# Fitting a minibinder to ribose 5-phosphate isomerase B

This site on bacterial ribose 5-phosphate isomerase B poses a problem of mixed chemistry. Charged side chains and exposed backbone need polar partners, while nearby nonpolar surfaces need cover, and one 94-residue binder has to supply both. All structures and binding outcomes here are computed, with nothing measured at the bench.

Target sequence: MAREIALARKILIEETPAKAGQSAPAPATGKVVALGADHGGYELKEMLKTFLTELGYEVLDVGTHSKEAVDYPDFAYAVAQHVAGGAAFRGIIIDGAGIGSCMVANKVPGIRAAMCYDQMSAVNSRAHNDANVLTLGAGLLGPNLAKQIVKTWLSTNFEGGRHQPRIDKMMAIEARYLKK

Starting binder: QTPAEKFPNFSPEEQQEAAAKDARSTRKGYLMSKIAHKFIGNIAAFGELGRLVVAMDDAELDELEDLLDDLLERGASGEEIHRRVMERFAARHQ

At the start, binder F7 and F10 lie against the target helix carrying T50, T53 and E54. The binder's first helix pairs D22 with target K49 and K28 with target E58, while S25 hydrogen-bonds to the target backbone at V59 and D61. Its second helix presents I43, F46, R51 and V54 around target Q81 to A87 and neighbouring strands.

Every change is to the binder. Each candidate is compared with the template, the best design so far.

## Candidate 1: K6S and F10Y

Both positions are in the binder's opening loop, where K6 grazes target T50 and E54, and F10 rests on E54.

The pair is predicted to weaken binding sharply, and no reliable pose emerges. The added hydroxyl or the shortened lysine may unsettle the loop, but their effects cannot be separated.

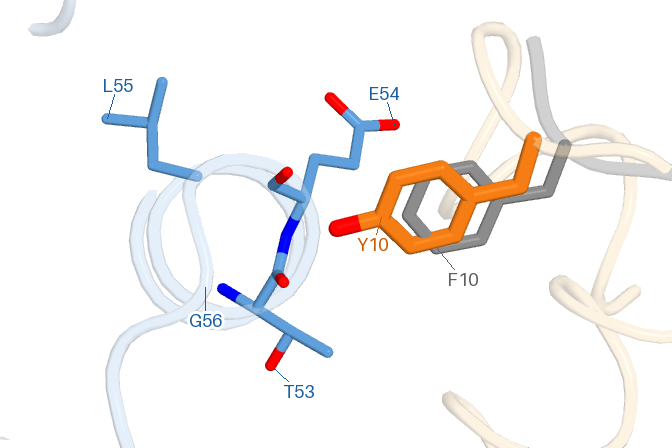
F10Y is overlaid on the template's pose near target T53, E54, L55 and G56, with the old side chain gray, the new one orange and the target blue. The close-ups each come from a single predicted structure, whose polar contacts are dashed; the text follows the consensus of the predictions, so the two can differ.

## Candidate 2: F10M and F39K

F10 covers target E54, while F39, in the first helix, only brushes target Q81.

With these changes, the binder likely ranks below the template. M10 still lies against E54, and K39 finds no lasting partner. Losing either ring could cost packing, possibly within the binder itself.

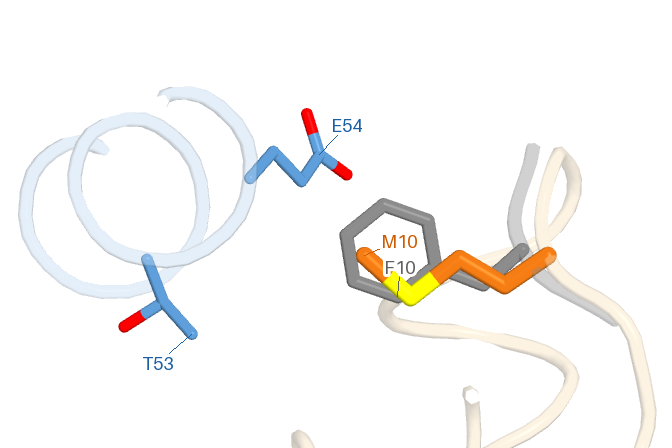
F10M is shown with target T53 and E54.

## Candidate 3: K28R and D66A

K28 forms a salt bridge with target E58. D66, in the third helix, has no regular contact with the target.

Versus the template, this candidate is predicted to bind better, and it becomes the new template. R28 keeps the bridge, A66 stays off the interface, and the link from binder S25 to target D61 becomes a backbone-to-backbone hydrogen bond. Arginine's broad guanidinium may suit the carboxylate, though alanine could also help by stabilizing its helix.

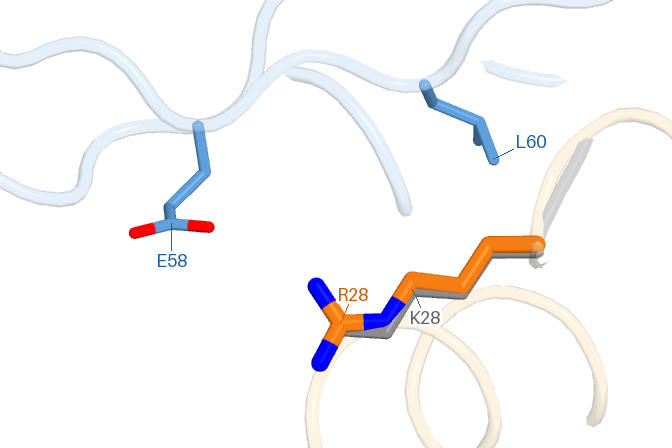
K28R is shown with target E58 and L60.

## Candidate 4: D22Q and I43M

D22 lies against target K49 and pairs with its charge. I43, in the second helix, sits on target A84 and P109.

In the model, this variant behaves as a severely compromised binder. Q22 still touches K49 and trades the salt bridge for a hydrogen bond to target T50. M43 keeps A84 but leaves P109 for Q81. Binder A36 and I40 gain contacts with target Q81 and Y77, while binder V54 loses target L60. Flexible methionine may seat the helix less well than branched isoleucine.

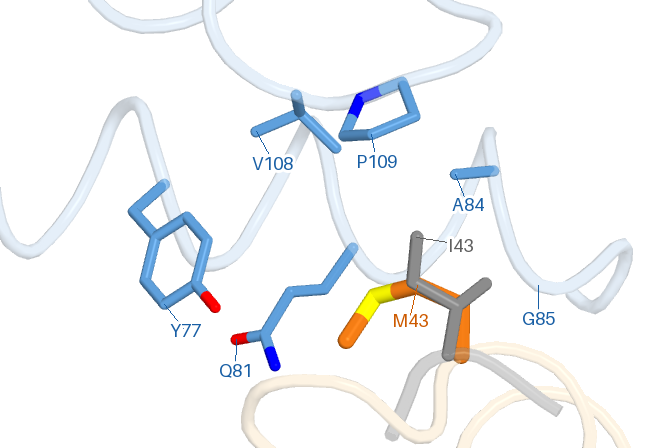
I43M is shown among target Y77, Q81, A84, G85, V108 and P109.

## Candidate 5: R28I and V54M

R28 bridges to target E58, and V54, in the second helix, nestles against target V32 and L60.

Under these changes, predicted affinity drops steeply, with no dependable placement of the binder. Isoleucine cannot pair with a carboxylate, and methionine may be too long for the space valine fills. Either could be responsible.

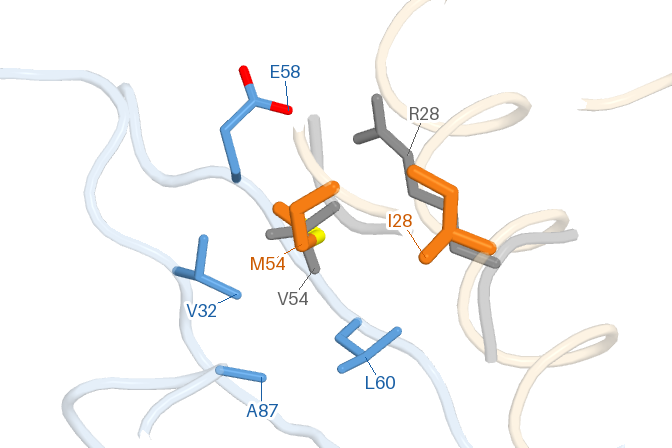
V54M and R28I are overlaid on the template's pose near target V32, E58, L60 and A87.

## Candidate 6: D22G and I43L

D22 again starts from its salt bridge with target K49, and I43 from its seat on target A84 and P109.

The expected consequence for binding is a large impairment. G22 hardly reaches K49, although binder S25 regains a hydrogen bond to the target D61 backbone. Like methionine, L43 exchanges P109 for Q81, which hints that isoleucine's shape matters. Glycine may also loosen the first helix.

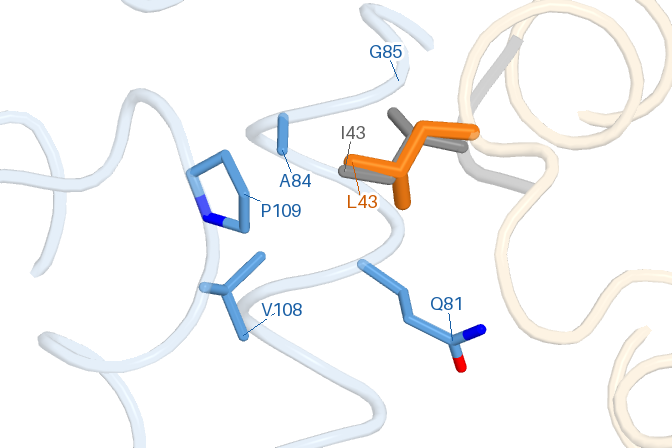
I43L is shown among target Q81, A84, G85, V108 and P109.

## Candidate 7: D22E and V54R

One change lengthens the acid facing target K49. The other replaces the valine on target V32 and L60.

Together they are predicted to weaken binding greatly, leaving the pose unresolved. Glutamate preserves the charge, so the likelier culprit is a long, charged arginine on a nonpolar patch, though it is not tested alone.

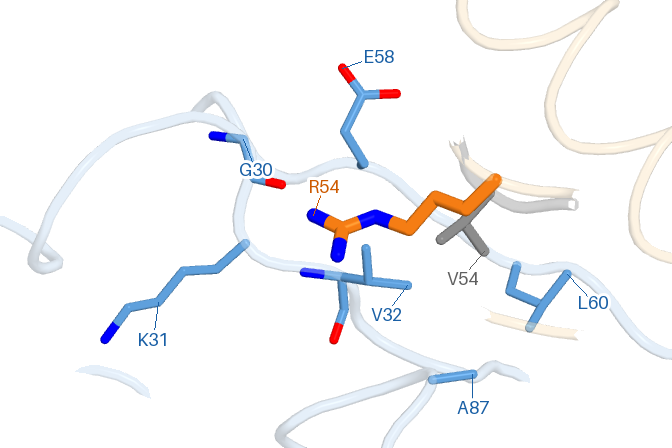
V54R is overlaid on the template's pose near target G30, K31, V32, E58, L60 and A87.

## Candidate 8: A18Y and R51H

A18 just reaches target T53. R51, in the second helix, hydrogen-bonds to the backbone of target G85 and lies across G86 and A87.

The binder now likely ranks far below the template, and no trustworthy complex forms in the model. Histidine may be too short to reach that backbone, while tyrosine may crowd T53.

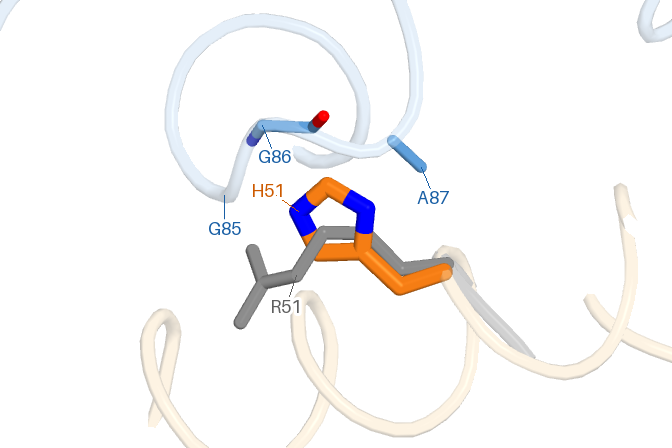
R51H is overlaid on the template's pose near target G85, G86 and A87.

## Candidate 9: K6S and F46H

K6 lightly touches target T50 and E54. F46, in the second helix, lays its ring on target Q81 and H82.

Versus the template, the pair is computed to bind much worse, without a settled pose. A smaller, more polar ring may cover Q81 and H82 poorly, but K6S, shared with candidate 1, is also suspect.

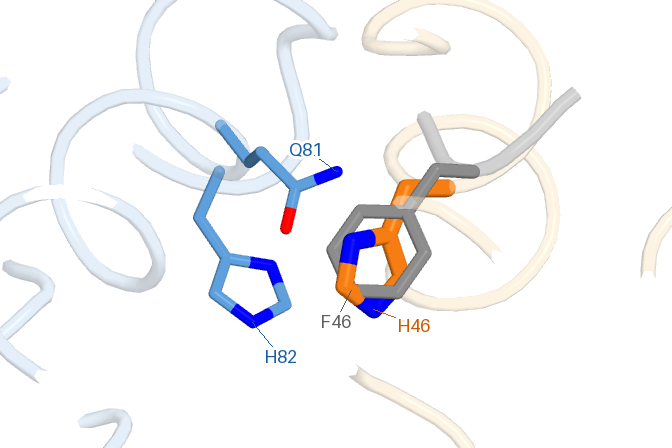
F46H is overlaid on the template's pose near target Q81 and H82.

## Candidate 10: S11T and A36N

S11, in the opening loop, has no persistent target contact. A36, in the first helix, skims target Q81.

This variant behaves as an improved binder in the prediction, and both changes carry forward. T11 remains off the interface, and N36 only brushes target A78 and Q81. An amide is a plausible neighbour for glutamine, but these faint contacts do not explain the gain.

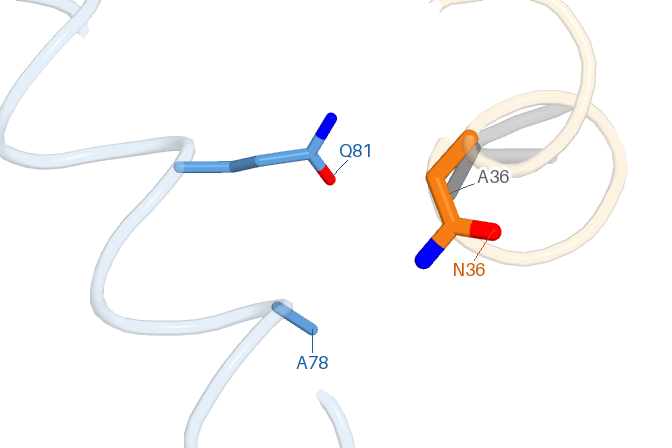
A36N is shown with target A78 and Q81.

## Candidate 11: F7L and F46L

F7 spans target T50, T53 and E54, while F46 covers target Q81 and H82.

With leucine at both, modelled affinity falls far and the binder has no convincing pose. Leucine keeps the nonpolar character, suggesting that at least one position needs a broad, flat ring.

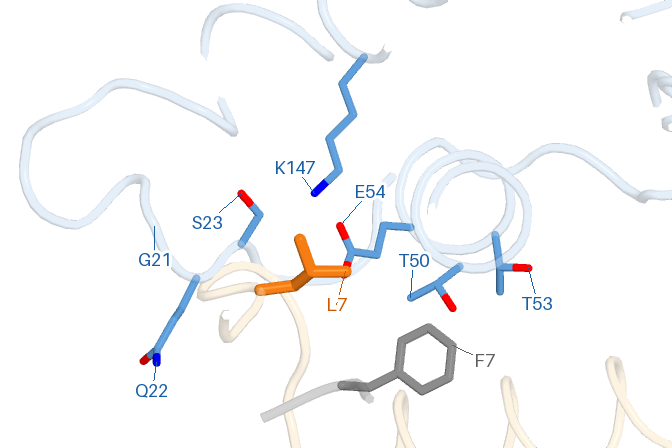
F7L is overlaid on the template's pose near target residues including T50, T53 and E54.

## Candidate 12: D22A and H37Y

D22 holds target K49 through packing, a salt bridge and a backbone hydrogen bond. H37, in the first helix, has no stable target partner.

What follows for predicted binding is enhancement, and this becomes the template. A22 barely meets K49, but Y37 hydrogen-bonds to target D74 and packs against target Y77. Binder N36 now settles onto target Q81 with hydrogen bonds, one involving backbone.

Tyrosine plausibly offers both a hydroxyl for the acid and a ring for the aromatic neighbour, while alanine favors a helix. Neither change is isolated, but the K49 salt bridge is dispensable here, which casts more suspicion on the partner changes in candidates 4, 6 and 7.

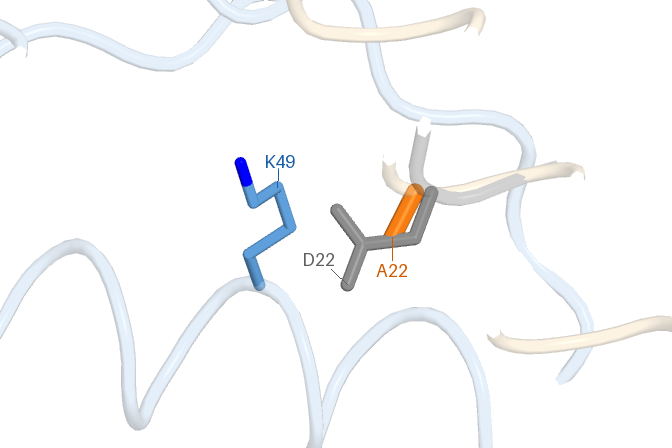
D22A is shown with target K49.

## Candidate 13: S33P and F46E

S33, in the first helix, grazes target V62 and A78. F46 rests on target Q81 and H82.

These changes are expected to weaken binding severely, and the pose is indeterminate. Proline may kink the helix, and glutamate puts a charge where a nonpolar face was.

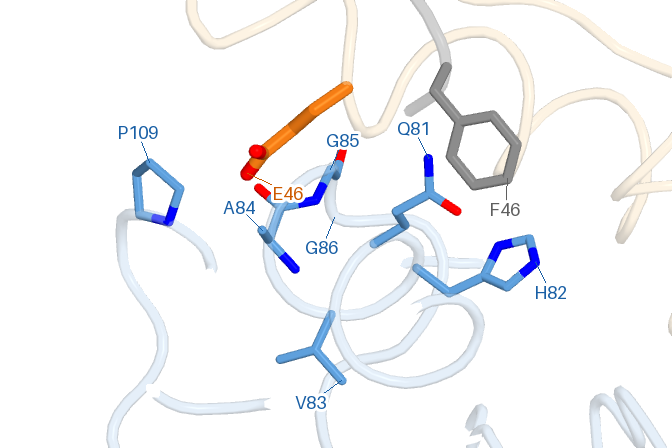
F46E is overlaid on the template's pose near target Q81 to G86 and P109.

## Candidate 14: A18Q and F46H

A18 makes glancing contact with target T53, and F46 packs against target Q81 and H82.

This binder likely ranks far beneath the template. H46 keeps both neighbours and Q18 brushes target P25, T53 and E54, but the pose shifts. Binder F7 loses T53, and N36 loses a hydrogen bond to Q81. F46H has now fared badly with two different partners, suggesting that touching the same residues is not enough.

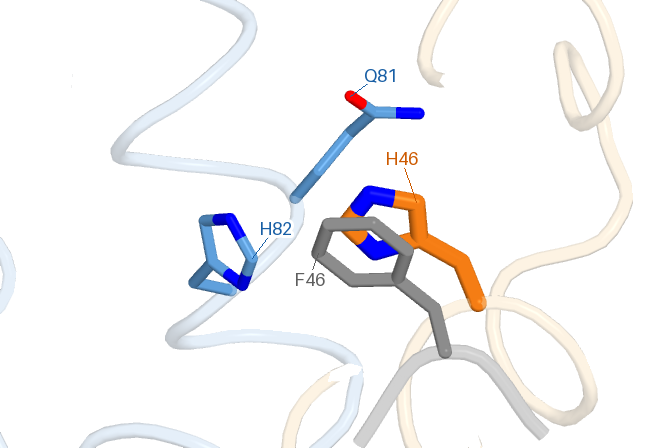
F46H is shown with target Q81 and H82.

## Candidate 15: R28P and F46I

R28 supplies the salt bridge to target E58, and F46 the ring over target Q81 and H82.

Against the template, this candidate is predicted to bind far worse, with no credible pose. Proline removes the charge and probably strains the helix, while isoleucine lacks a flat face.

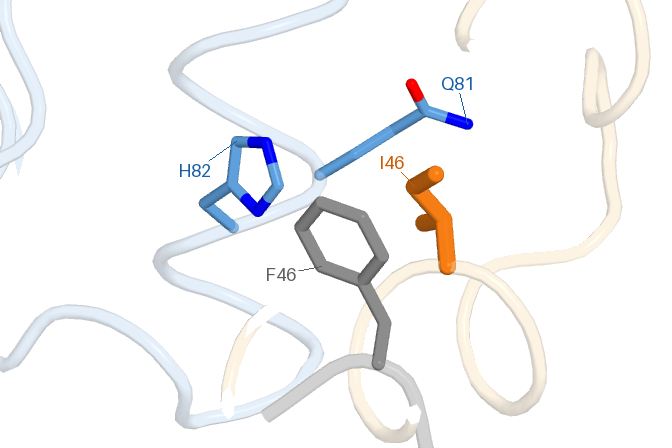
F46I is shown with target Q81 and H82.

## Candidate 16: N36D and F46V

Both residues meet target Q81, N36 through hydrogen bonds and packing, and F46 through a ring that also covers H82.

The modelled variant behaves as a badly compromised binder. V46 retains both contacts, but D36 merely skims target A78 and H82. Binder Y37 loses target D74 and Y77, and S25 loses a hydrogen bond to target D61. New contacts from binder K21 to target T53 and E58, and from G41 to Y77, do not compensate. Aspartate lacks asparagine's side-chain donor, and valine may offer too little surface.

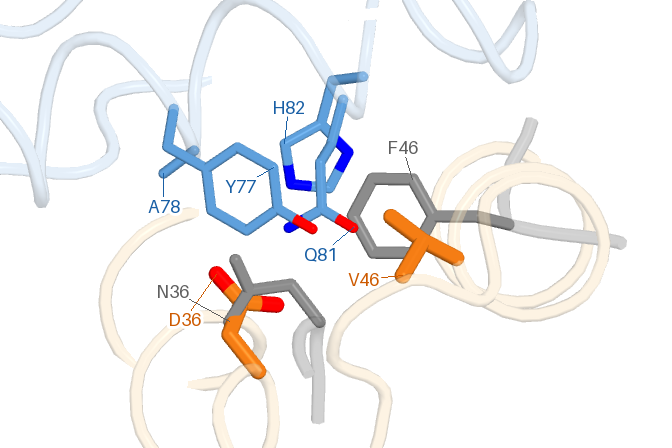
N36D and F46V are shown with target Y77, A78, Q81 and H82.

## Candidate 17: A22P and F39Y

Both first-helix residues touch lightly, A22 at target K49 and F39 at target Y77 and Q81.

Under this pair, computed affinity moves sharply downward and no pose is well supported. Proline may distort the helix just ahead of binder S25 and T26, although the added hydroxyl could contribute.

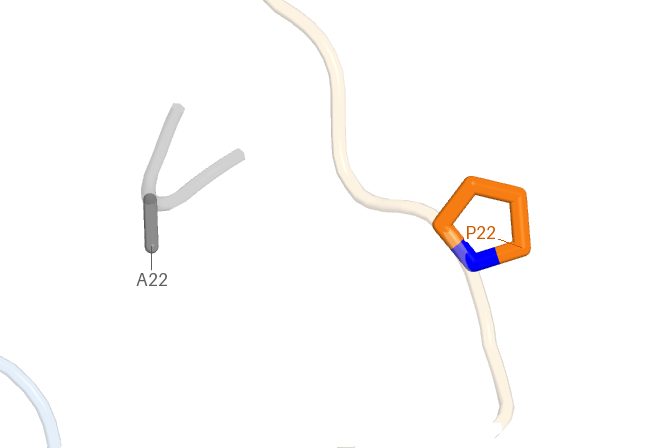
A22P is overlaid on the template's pose, with no target residue close enough to draw.

## What this target wants from a binder

The best design is candidate 12, carrying S11T, D22A, K28R, A36N, H37Y and D66A. It is predicted to bind far better than the start, with a confidently modelled interface.

Final binder: QTPAEKFPNFTPEEQQEAAAKAARSTRRGYLMSKINYKFIGNIAAFGELGRLVVAMDDAELDELEALLDDLLERGASGEEIHRRVMERFAARHQ

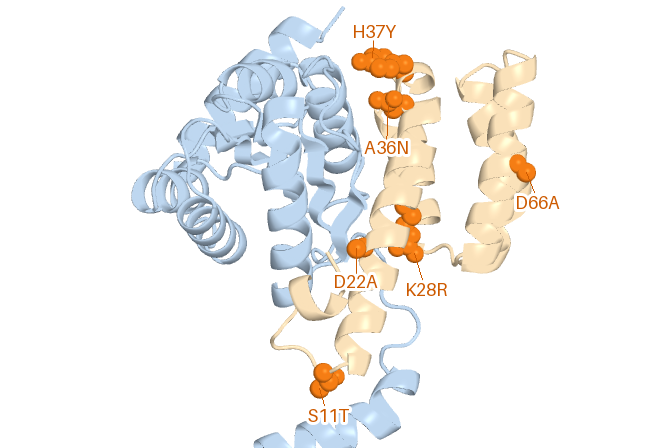
The final complex shows the target in pale blue and the binder in pale orange, with side chains that differ from the start as orange spheres.

Because changes come in pairs, preferences at single positions remain inferences. The predictions favor phenylalanine at binder positions 7 and 10 against the target's T50 to E54 stretch, and especially at 46 over target Q81 and H82, where every replacement accompanies a large loss. They favor branched, nonpolar I43 on target A84 and P109, and compact V54 beside target L60.

Among polar contacts, they favor arginine at 28 for target E58 and at 51 for the target G85 backbone. A neutral amide at 36 suits target Q81, and tyrosine at 37 serves both target D74 and Y77. Binder S25 and T26, never varied, hydrogen-bond around target K49, V59 and D61. Position 22 can be alanine, giving up its charge pair with K49.

The predictions argue against proline in the first helix, long or charged side chains at 54, an acid at 36, and trading the interface phenylalanines for smaller or more polar residues.